# Reading a Nanobody Interface: Which Edits Help?

Target, erythronate-4-phosphate dehydrogenase from Gammaproteobacteria (possibly one domain of it): MKILVDENMPYARDLFSRLGEVTAVPGRPIPVAQLADADALMVRSVTKVNESLLAGKPIKFVGTATAGTDHVDEAWLKQAGIGFFRCTWL

Binder, the starting nanobody: QVQLVESGGGLVQAGGSLRLSCAASRSDFRYLAMGWYRQAPGKQRELVADITIRGGTRYADSVKGRFTIARDNAKNTAYLQMNSLKPEDTAVYYCNALSLENPISELWGQGTQVTVSS

The target is an enzyme of vitamin B6 biosynthesis. The site discussed here includes Leu15, Phe16, Arg18 and Leu19 on helices, Met42, Phe61, Gly83, Phe84, Phe85 and Arg86 on strands, and Met1, Asp39, Lys60, Cys87, Thr88 and Trp89 in loops.

The nanobody reaches it with three loops, CDR1 to CDR3. Its residues are numbered straight along the chain, not by an antibody scheme. At the start, Tyr31 in CDR1 rests on Phe61. In CDR2, Ile53 meets Met1 and Phe61, while Arg54 pairs its charge with Asp39. CDR3 supplies the rest, from Leu98 to Ile104.

Every structure and every binding outcome below comes from a computer model's prediction; none was measured in a laboratory. Each candidate is made from the best design so far, which at first is the starting nanobody.

## 1. Ala33Gly + Ile104Ala

In the binder, Ala33 of CDR1 makes only light contact with the target's Leu19, while Ile104 of CDR3 sits against Leu15 and Trp89. Ala33Gly + Ile104Ala: keep or toss, going by predicted binding?

Toss; binding is predicted to worsen, and the starting design stands. The model does not place this candidate reliably, so no new contacts can be read. Both edits shrink a nonpolar side chain, which may cost some contact, but the pair cannot show which edit matters.

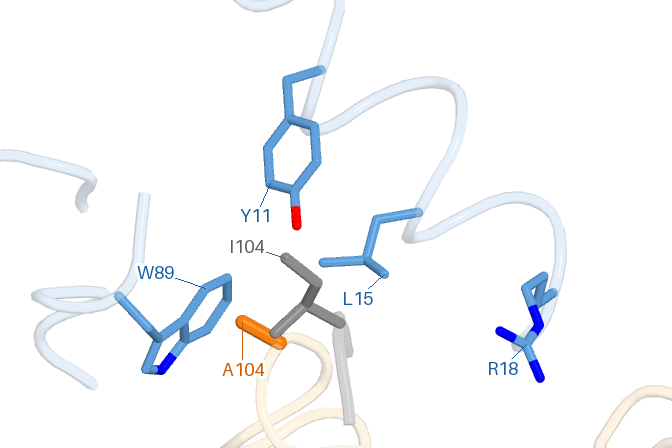
Close-up of Ile104Ala, with the old side chain in gray, the new one in orange and target residues Tyr11, Leu15, Arg18 and Trp89 in blue. Each close-up shows one of several predicted models, with close polar atoms joined by dashes; a bond that most other predictions lack is treated as absent in the text.

## 2. Asn102Asp + Pro103Val

These neighbors sit in CDR3. Asn102 brushes the target's Thr88, and Pro103 lies against Leu15, Phe16 and Trp89. Will Asn102Asp + Pro103Val let the binder engage the target more strongly, as predicted?

No, less strongly, by the model's estimate. The starting design is kept. Again the new pose is too uncertain to interpret. Asn102Asp adds a negative charge and Pro103Val gives up a rigid ring; either change might contribute, and they are not separated here.

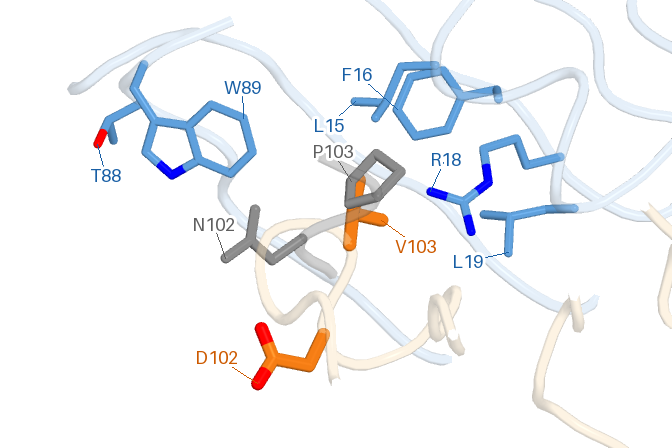
Close-up of Pro103Val and Asn102Asp, with target residues Leu15, Phe16, Arg18, Leu19, Thr88 and Trp89 drawn.

## 3. Ile53Val + Arg54Leu

Both residues are in CDR2. Ile53 covers Met1 and Phe61 of the target. Arg54 contacts Met1, Asp39 and Lys60, and forms a salt bridge with Asp39. Assume Ile53Val + Arg54Leu were introduced. Is binding to the target predicted to drop?

No, it is predicted to rise, and both edits are carried forward. Val53 keeps the contacts with Met1 and Phe61. Leu54 loses the salt bridge but still touches Met1, Asp39 and Lys60, and adds Phe61. A likely reason is that a nonpolar side chain suits Met1 and Phe61 better than a charged one, though the two edits were made together.

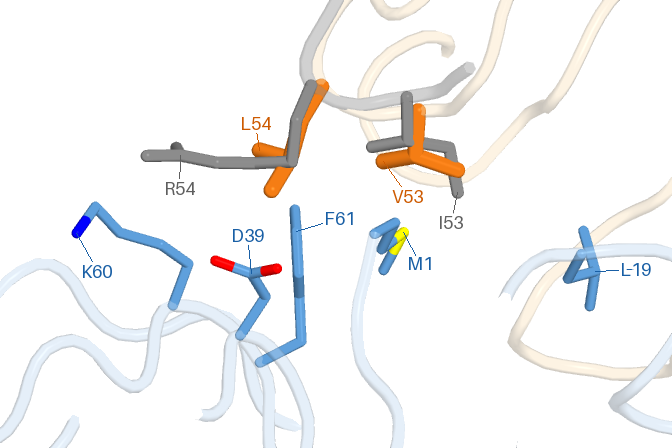
Close-up of Arg54Leu and Ile53Val, with target residues Met1, Leu19, Asp39, Lys60 and Phe61 drawn.

## 4. Val53Gly + Leu100Ile

Val53 in CDR2 now covers the target's Met1 and Phe61. Leu100, in CDR3, reaches Met1, Phe16, Leu19, Phe61 and Phe85. Is the Val53Gly + Leu100Ile variant predicted to be a stronger binder than the best design so far?

No, weaker, so Val53 and Leu100 stay. Gly53 has no lasting contact with the target. Ile100 gives up Met1 but picks up Met42, and the backbone of Glu101 trades a hydrogen bond with Thr88 for one to Trp89. The loss of a nonpolar side chain at 53 probably hurts, but the share due to Leu100Ile is unknown.

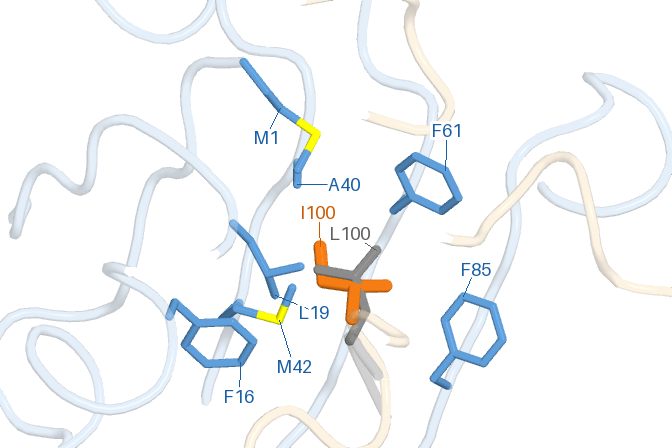
Close-up of Leu100Ile, with target residues Met1, Phe16, Leu19, Ala40, Met42, Phe61 and Phe85 drawn.

## 5. Val53Ile + Ile104Ala

Val53 still lies on the target's Met1 and Phe61, and Ile104 in CDR3 now rests on Leu15. One edit restores the starting residue at 53; the other shortens the side chain at 104. Does the Val53Ile + Ile104Ala variant enhance predicted binding of the binder to the target?

Yes, predicted binding improves, and both edits are carried forward. Ile53 holds the same two target residues as Val53. Ala104 makes only slight contact with Leu15 and Trp89, while Leu100 gains Met42. These small shifts do not fully explain the gain, and it cannot be assigned to either edit.

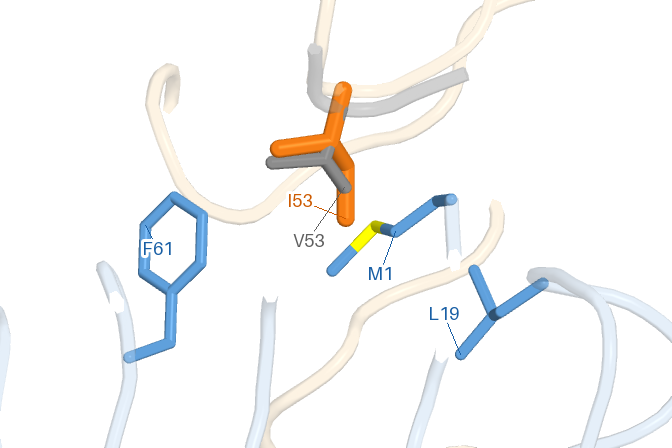
Close-up of Val53Ile, with target residues Met1, Leu19 and Phe61 drawn.

## 6. Glu101Arg

Glu101, in CDR3, lies against the target's Phe85, and its backbone makes two hydrogen bonds to Thr88. Glu101Arg reverses the side chain's charge. Keep or toss, on predicted binding?

Either. Binding is predicted to be about the same, and the best design so far keeps Glu101. Arg101 preserves the contact with Phe85 and both backbone hydrogen bonds; the only loss is Tyr31's contact with Gly83. It seems that the charge at 101 matters little while those shared contacts remain.

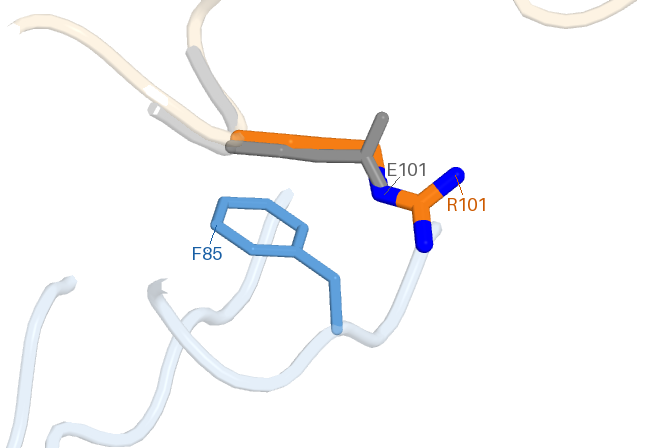
Close-up of Glu101Arg, with target residue Phe85 drawn.

## 7. Leu98Phe + Ala104Gly

Leu98, early in CDR3, packs against the target's Arg18 and Leu19. Ala104, later in the loop, lightly meets Leu15 and Trp89. Will Leu98Phe + Ala104Gly let the binder engage the target more strongly, according to the model?

No, much less strongly; neither edit is kept. Phe98 still meets Arg18 and Leu19, Gly104 grazes only Leu15, and Leu100 loses Met42. These modest changes do not account for so large a predicted drop. Phenylalanine's extra bulk or glycine's missing side chain could be involved.

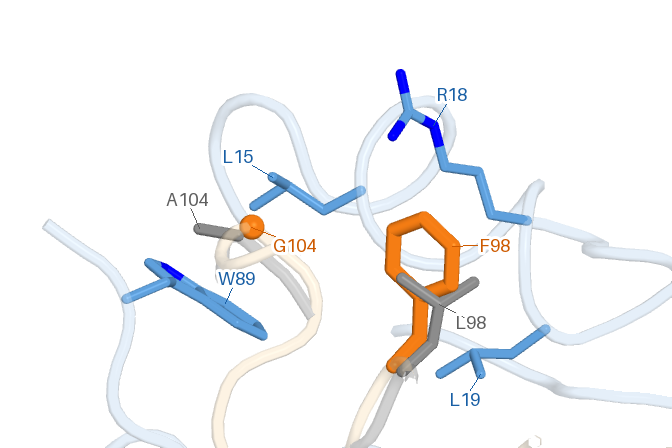
Close-up of Leu98Phe and Ala104Gly, with target residues Leu15, Arg18, Leu19 and Trp89 drawn.

## 8. Leu100Val + Ala104Ile

Leu100 touches six target residues: Met1, Phe16, Leu19, Met42, Phe61 and Phe85. Ala104 has its light contact with Leu15 and Trp89. Assume Leu100Val + Ala104Ile were introduced. Is binding to the target predicted to drop?

Yes, predicted to drop, and by a large margin. Leu100 and Ala104 remain. The candidate's pose is not dependable enough to list new contacts. Valine is smaller than leucine and may cover less of this nonpolar surface, but the change at 104 came with it, so the cause stays open.

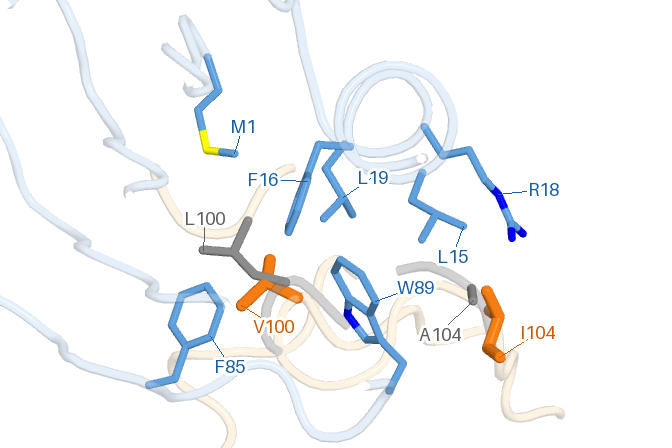
Close-up of Leu100Val and Ala104Ile, with target residues Met1, Leu15, Phe16, Arg18, Leu19, Phe85 and Trp89 drawn.

## 9. Asn102Ile + Glu106Asp

Asn102 lightly touches the target's Thr88 and Trp89. Glu106, at the far end of CDR3, forms a salt bridge with Arg18. Is the Asn102Ile + Glu106Asp variant predicted to be a stronger binder than the best design so far?

No, far weaker, so both original residues stay. There is no trustworthy new pose to inspect. Aspartate keeps the negative charge but is shorter than glutamate, and isoleucine replaces a polar side chain with a nonpolar one. Either could matter; the result does not say which.

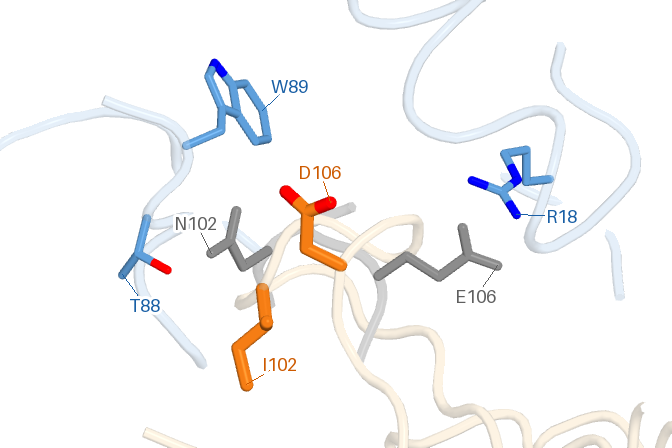
Close-up of Asn102Ile and Glu106Asp, with the variant laid onto the earlier design's pose and target residues Arg18, Thr88 and Trp89 drawn.

## 10. Tyr31Trp + Pro103Leu

Tyr31 in CDR1 now contacts the target's Phe61, Gly83 and Phe85. Pro103 in CDR3 covers Leu15, Phe16 and Trp89. Does the Tyr31Trp + Pro103Leu variant enhance predicted binding of the binder to the target?

No, it sharply reduces predicted binding, and the best design so far is unchanged. The model offers no firm placement, so the new contacts are unknown. Both replacements remain nonpolar or aromatic, so the fault may lie in size or shape, but the two positions are not separated.

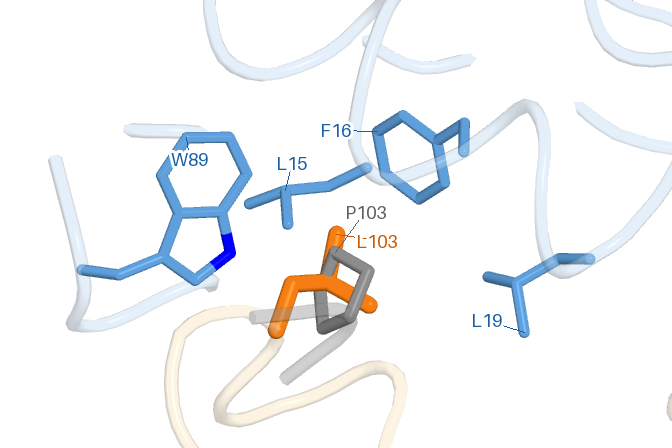
Close-up of Pro103Leu, with target residues Leu15, Phe16, Leu19 and Trp89 drawn.

## 11. Glu106Tyr

Glu106 holds its salt bridge with the target's Arg18. Glu106Tyr would exchange that charge for an aromatic ring. Keep or toss, on predicted binding?

Keep; binding is predicted to improve, and Tyr106 is carried forward. The salt bridge is gone, and Tyr106 only lightly touches Arg18. Nearby, however, the backbones of Pro103 and Ala104 each gain a hydrogen bond to Arg18, and Ala104 settles onto Leu15, while Leu100 loses Met42. The new hydrogen bonds plausibly outweigh the lost charge pair.

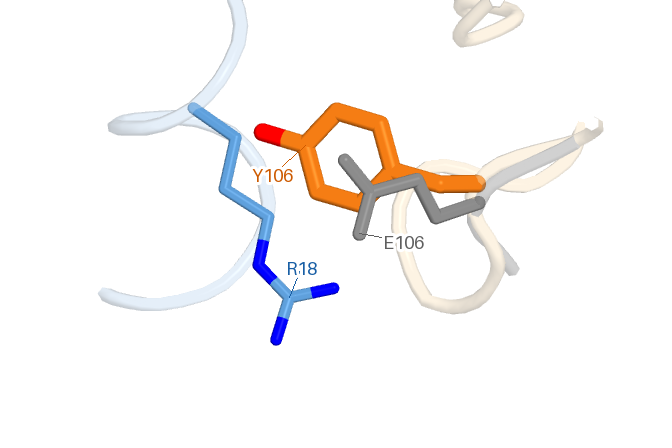
Close-up of Glu106Tyr, with target residue Arg18 drawn.

## 12. Ala33Gly

Ala33, in CDR1, has just a faint contact with the target's Leu19. Here its edit is tested alone. Will Ala33Gly let the binder engage the target more strongly, as predicted?

No, far less strongly, so Ala33 stays. Gly33 keeps the same faint contact with Leu19, so the contacts do not explain the result. Glycine is more flexible than alanine, and a looser CDR1 is one possible cause.

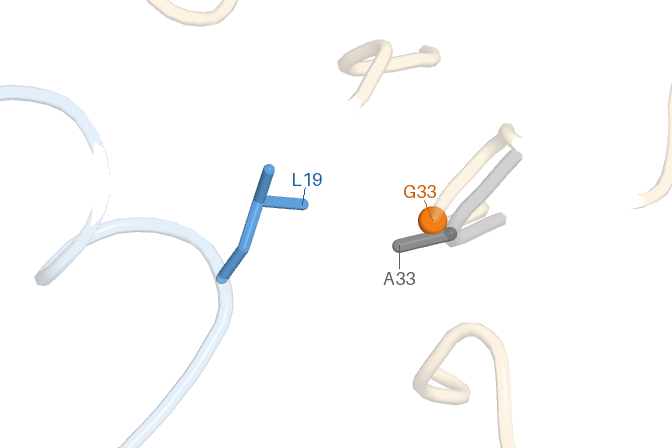
Close-up of Ala33Gly, with target residue Leu19 drawn.

## 13. Ala33Gly + Leu54Asp

Ala33 again brushes the target's Leu19, while Leu54 in CDR2 lies on Met1, Asp39 and Lys60. Assume Ala33Gly + Leu54Asp were introduced. Is binding to the target predicted to drop?

Yes, predicted to drop, and steeply; neither edit is kept. Asp54 still meets Met1 and its side chain hydrogen-bonds to that residue's backbone, but it brings a negative charge close to Asp39. Tyr31 also loses its side-chain hydrogen bond to the backbone of Phe84. Charge repulsion probably does not help, yet Ala33Gly alone already fared far worse, so Leu54Asp's own effect is unclear.

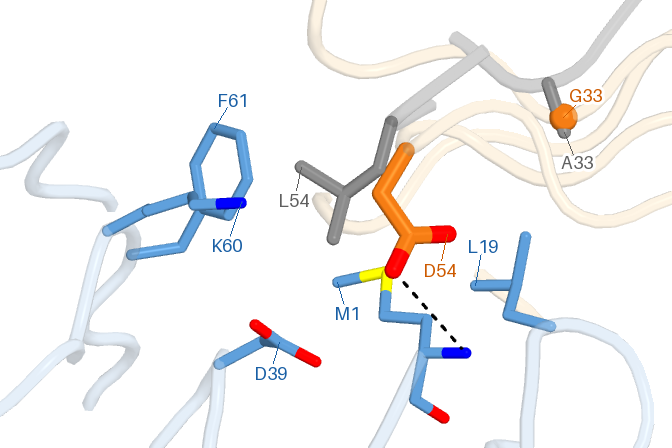
Close-up of Leu54Asp and Ala33Gly, with target residues Met1, Leu19, Asp39, Lys60 and Phe61 drawn.

## 14. Ala33Gly + Leu100Met

Ala33 touches the target's Leu19 lightly, and Leu100 covers Met1, Phe16, Leu19, Phe61 and Phe85. Is the Ala33Gly + Leu100Met variant predicted to be a stronger binder than the best design so far?

No, far weaker; Ala33 and Leu100 remain. Met100 holds Leu19, Phe61 and Phe85 but loses Met1 and Phe16. Gly33 has no stable contact, and Tyr31 loses Gly83 and its hydrogen bond to the backbone of Phe84. The reduced nonpolar contact at 100 may add to the harm, but Ala33Gly is enough to cloud the verdict.

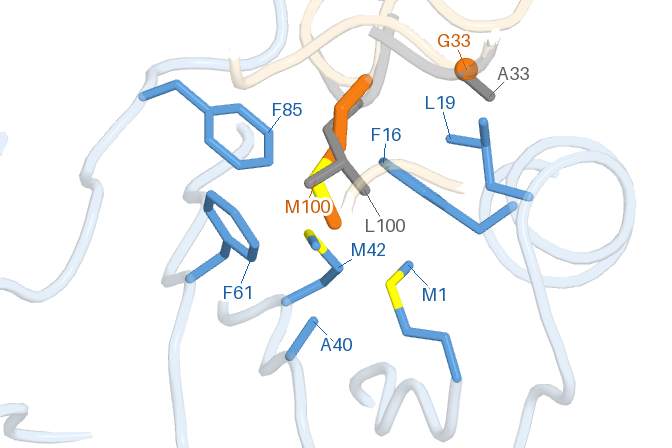
Close-up of Leu100Met and Ala33Gly, with target residues Met1, Phe16, Leu19, Ala40, Met42, Phe61 and Phe85 drawn.

## 15. Ala104Met

Ala104 now rests on the target's Leu15, and its backbone hydrogen-bonds to Arg18. Does the Ala104Met variant enhance predicted binding of the binder to the target?

No, it reduces predicted binding, and Ala104 is retained. Met104 keeps Leu15 and the hydrogen bond, and even adds Trp89, while Leu100 regains Met42. More contacts do not bring a better prediction here. The larger, flexible side chain may carry a cost that the contacts do not show.

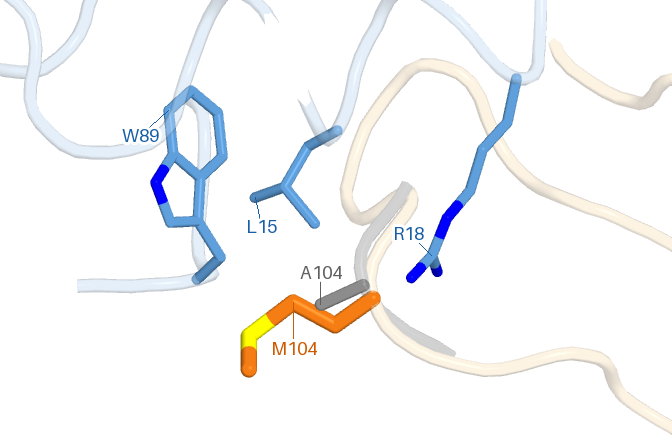
Close-up of Ala104Met, with target residues Leu15, Arg18 and Trp89 drawn.

## 16. Glu101Gly

Glu101 lies on the target's Phe85, with two backbone hydrogen bonds to Thr88. Glu101Gly removes the side chain altogether. Keep or toss, on predicted binding?

Toss; binding is predicted to worsen greatly, and Glu101 stays. No reliable pose emerges. Glycine cannot supply the side-chain contact with Phe85 that both glutamate and arginine make, and its flexibility may also unsettle the loop.

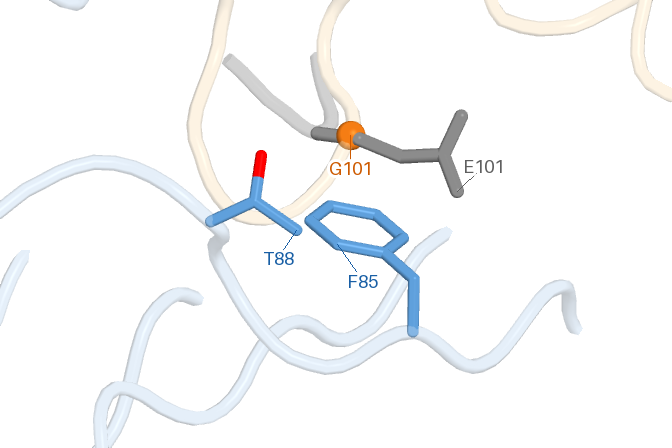
Close-up of Glu101Gly, with the variant laid onto the earlier design's pose and target residues Phe85 and Thr88 drawn.

## 17. Leu98Arg

Leu98 rests on the target's Arg18 and Leu19. Will Leu98Arg let the binder engage the target more strongly, by the model's reckoning?

No, far less strongly, so Leu98 is kept. The new pose is too doubtful to read. The probable problem is charge: the edit puts a positive side chain where leucine sat beside the positively charged Arg18.

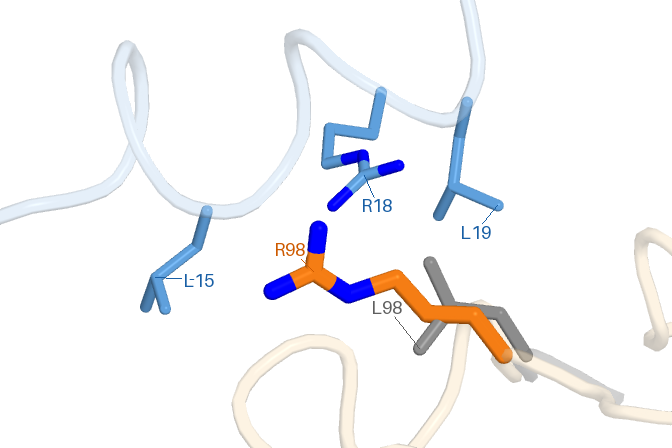
Close-up of Leu98Arg, with target residues Leu15, Arg18 and Leu19 drawn.

## 18. Tyr31Gly

Tyr31 covers the target's Phe61, Gly83 and Phe85, and its side chain hydrogen-bonds to the backbone of Phe84. Assume Tyr31Gly were introduced. Is binding to the target predicted to drop?

Yes, predicted to drop by a large margin; Tyr31 stays. Gly31 merely grazes Phe61. The binder's Arg30 moves onto Phe61 and hydrogen-bonds to the backbone of Gly81, but one of Glu101's hydrogen bonds to Thr88 disappears. Arg30 apparently cannot make up for the lost aromatic ring and its hydrogen bond.

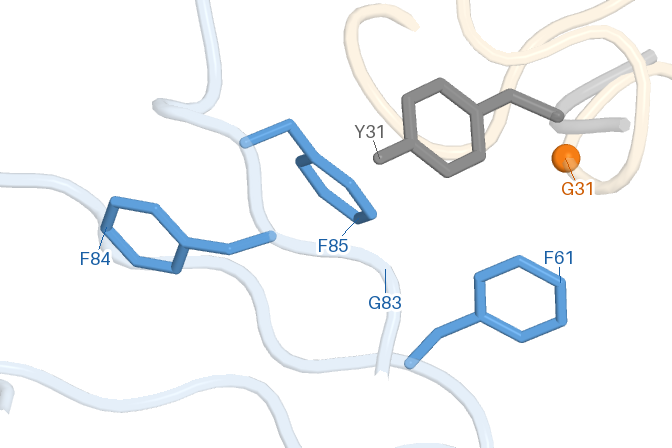
Close-up of Tyr31Gly, with target residues Phe61, Gly83, Phe84 and Phe85 drawn.

## 19. Asn102Val

Asn102, in CDR3, now lies against the target's Trp89. Is the Asn102Val variant predicted to be a stronger binder than the best design so far?

No, far weaker, and Asn102 stays. The model gives no settled pose. Valine lacks asparagine's polar group, which may matter here, but the single contact with Trp89 does not explain so large a fall.

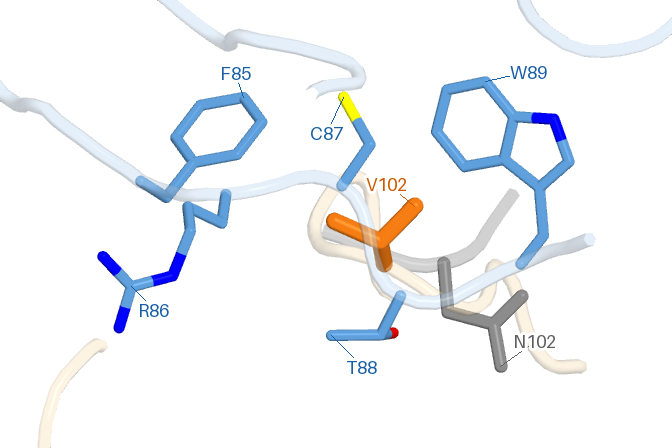
Close-up of Asn102Val, with the variant laid onto the earlier design's pose and target residues Phe85, Arg86, Cys87, Thr88 and Trp89 drawn.

## The design that comes out ahead

The overall best is the candidate from question 11. It differs from the start by Arg54Leu, Ile104Ala and Glu106Tyr, with Ile53 back to its original identity. It is predicted to bind far better than the starting design, though the model is only moderately confident in its interface.

Final binder: QVQLVESGGGLVQAGGSLRLSCAASRSDFRYLAMGWYRQAPGKQRELVADITILGGTRYADSVKGRFTIARDNAKNTAYLQMNSLKPEDTAVYYCNALSLENPASYLWGQGTQVTVSS

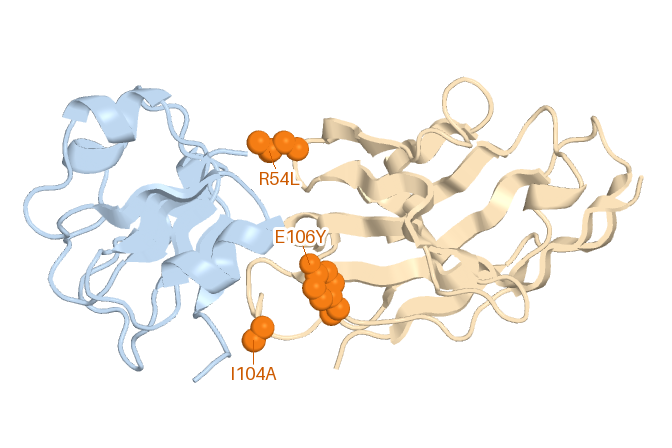
The whole final complex, with the target in pale blue, the binder in pale orange and the side chains that differ from the start as orange spheres.

## What this target wants from a binder

The predictions favor nonpolar side chains facing the target's Met1, Leu19, Phe61 and Phe85. Leu100 is the broadest contact there; isoleucine, valine and methionine all accompanied weaker predictions, though always beside a second edit. At 53, isoleucine and valine both appear in improved designs, while glycine appeared in a weaker one. At 54, leucine looks better than arginine, and aspartate beside Asp39 looks risky, again with paired edits blurring the credit.

Tyr31 deserves protection: its ring and side-chain hydrogen bond serve the strand around Phe84, and removing them alone is predicted to be very costly. Ala33 should stay too, although its contacts do not say why.

In CDR3, the predictions favor a nonpolar Leu98 beside Arg18, and clearly disfavor another positive charge there. Position 101 tolerates glutamate or arginine but not glycine. Asn102 is best left alone, since valine by itself fared far worse. Pro103 covers Leu15, Phe16 and Trp89, and was never replaced without a second edit, so its importance is likely but unproven. At 104, small alanine is favored over methionine; the glycine and isoleucine results are tangled with other edits. At 106, tyrosine is favored over glutamate, alongside backbone hydrogen bonds to Arg18.

The broader lesson is to match nonpolar surface with well-sized nonpolar side chains, keep like charges apart, avoid glycine in the contacting loops, and not assume that a salt bridge or an extra contact will improve the prediction.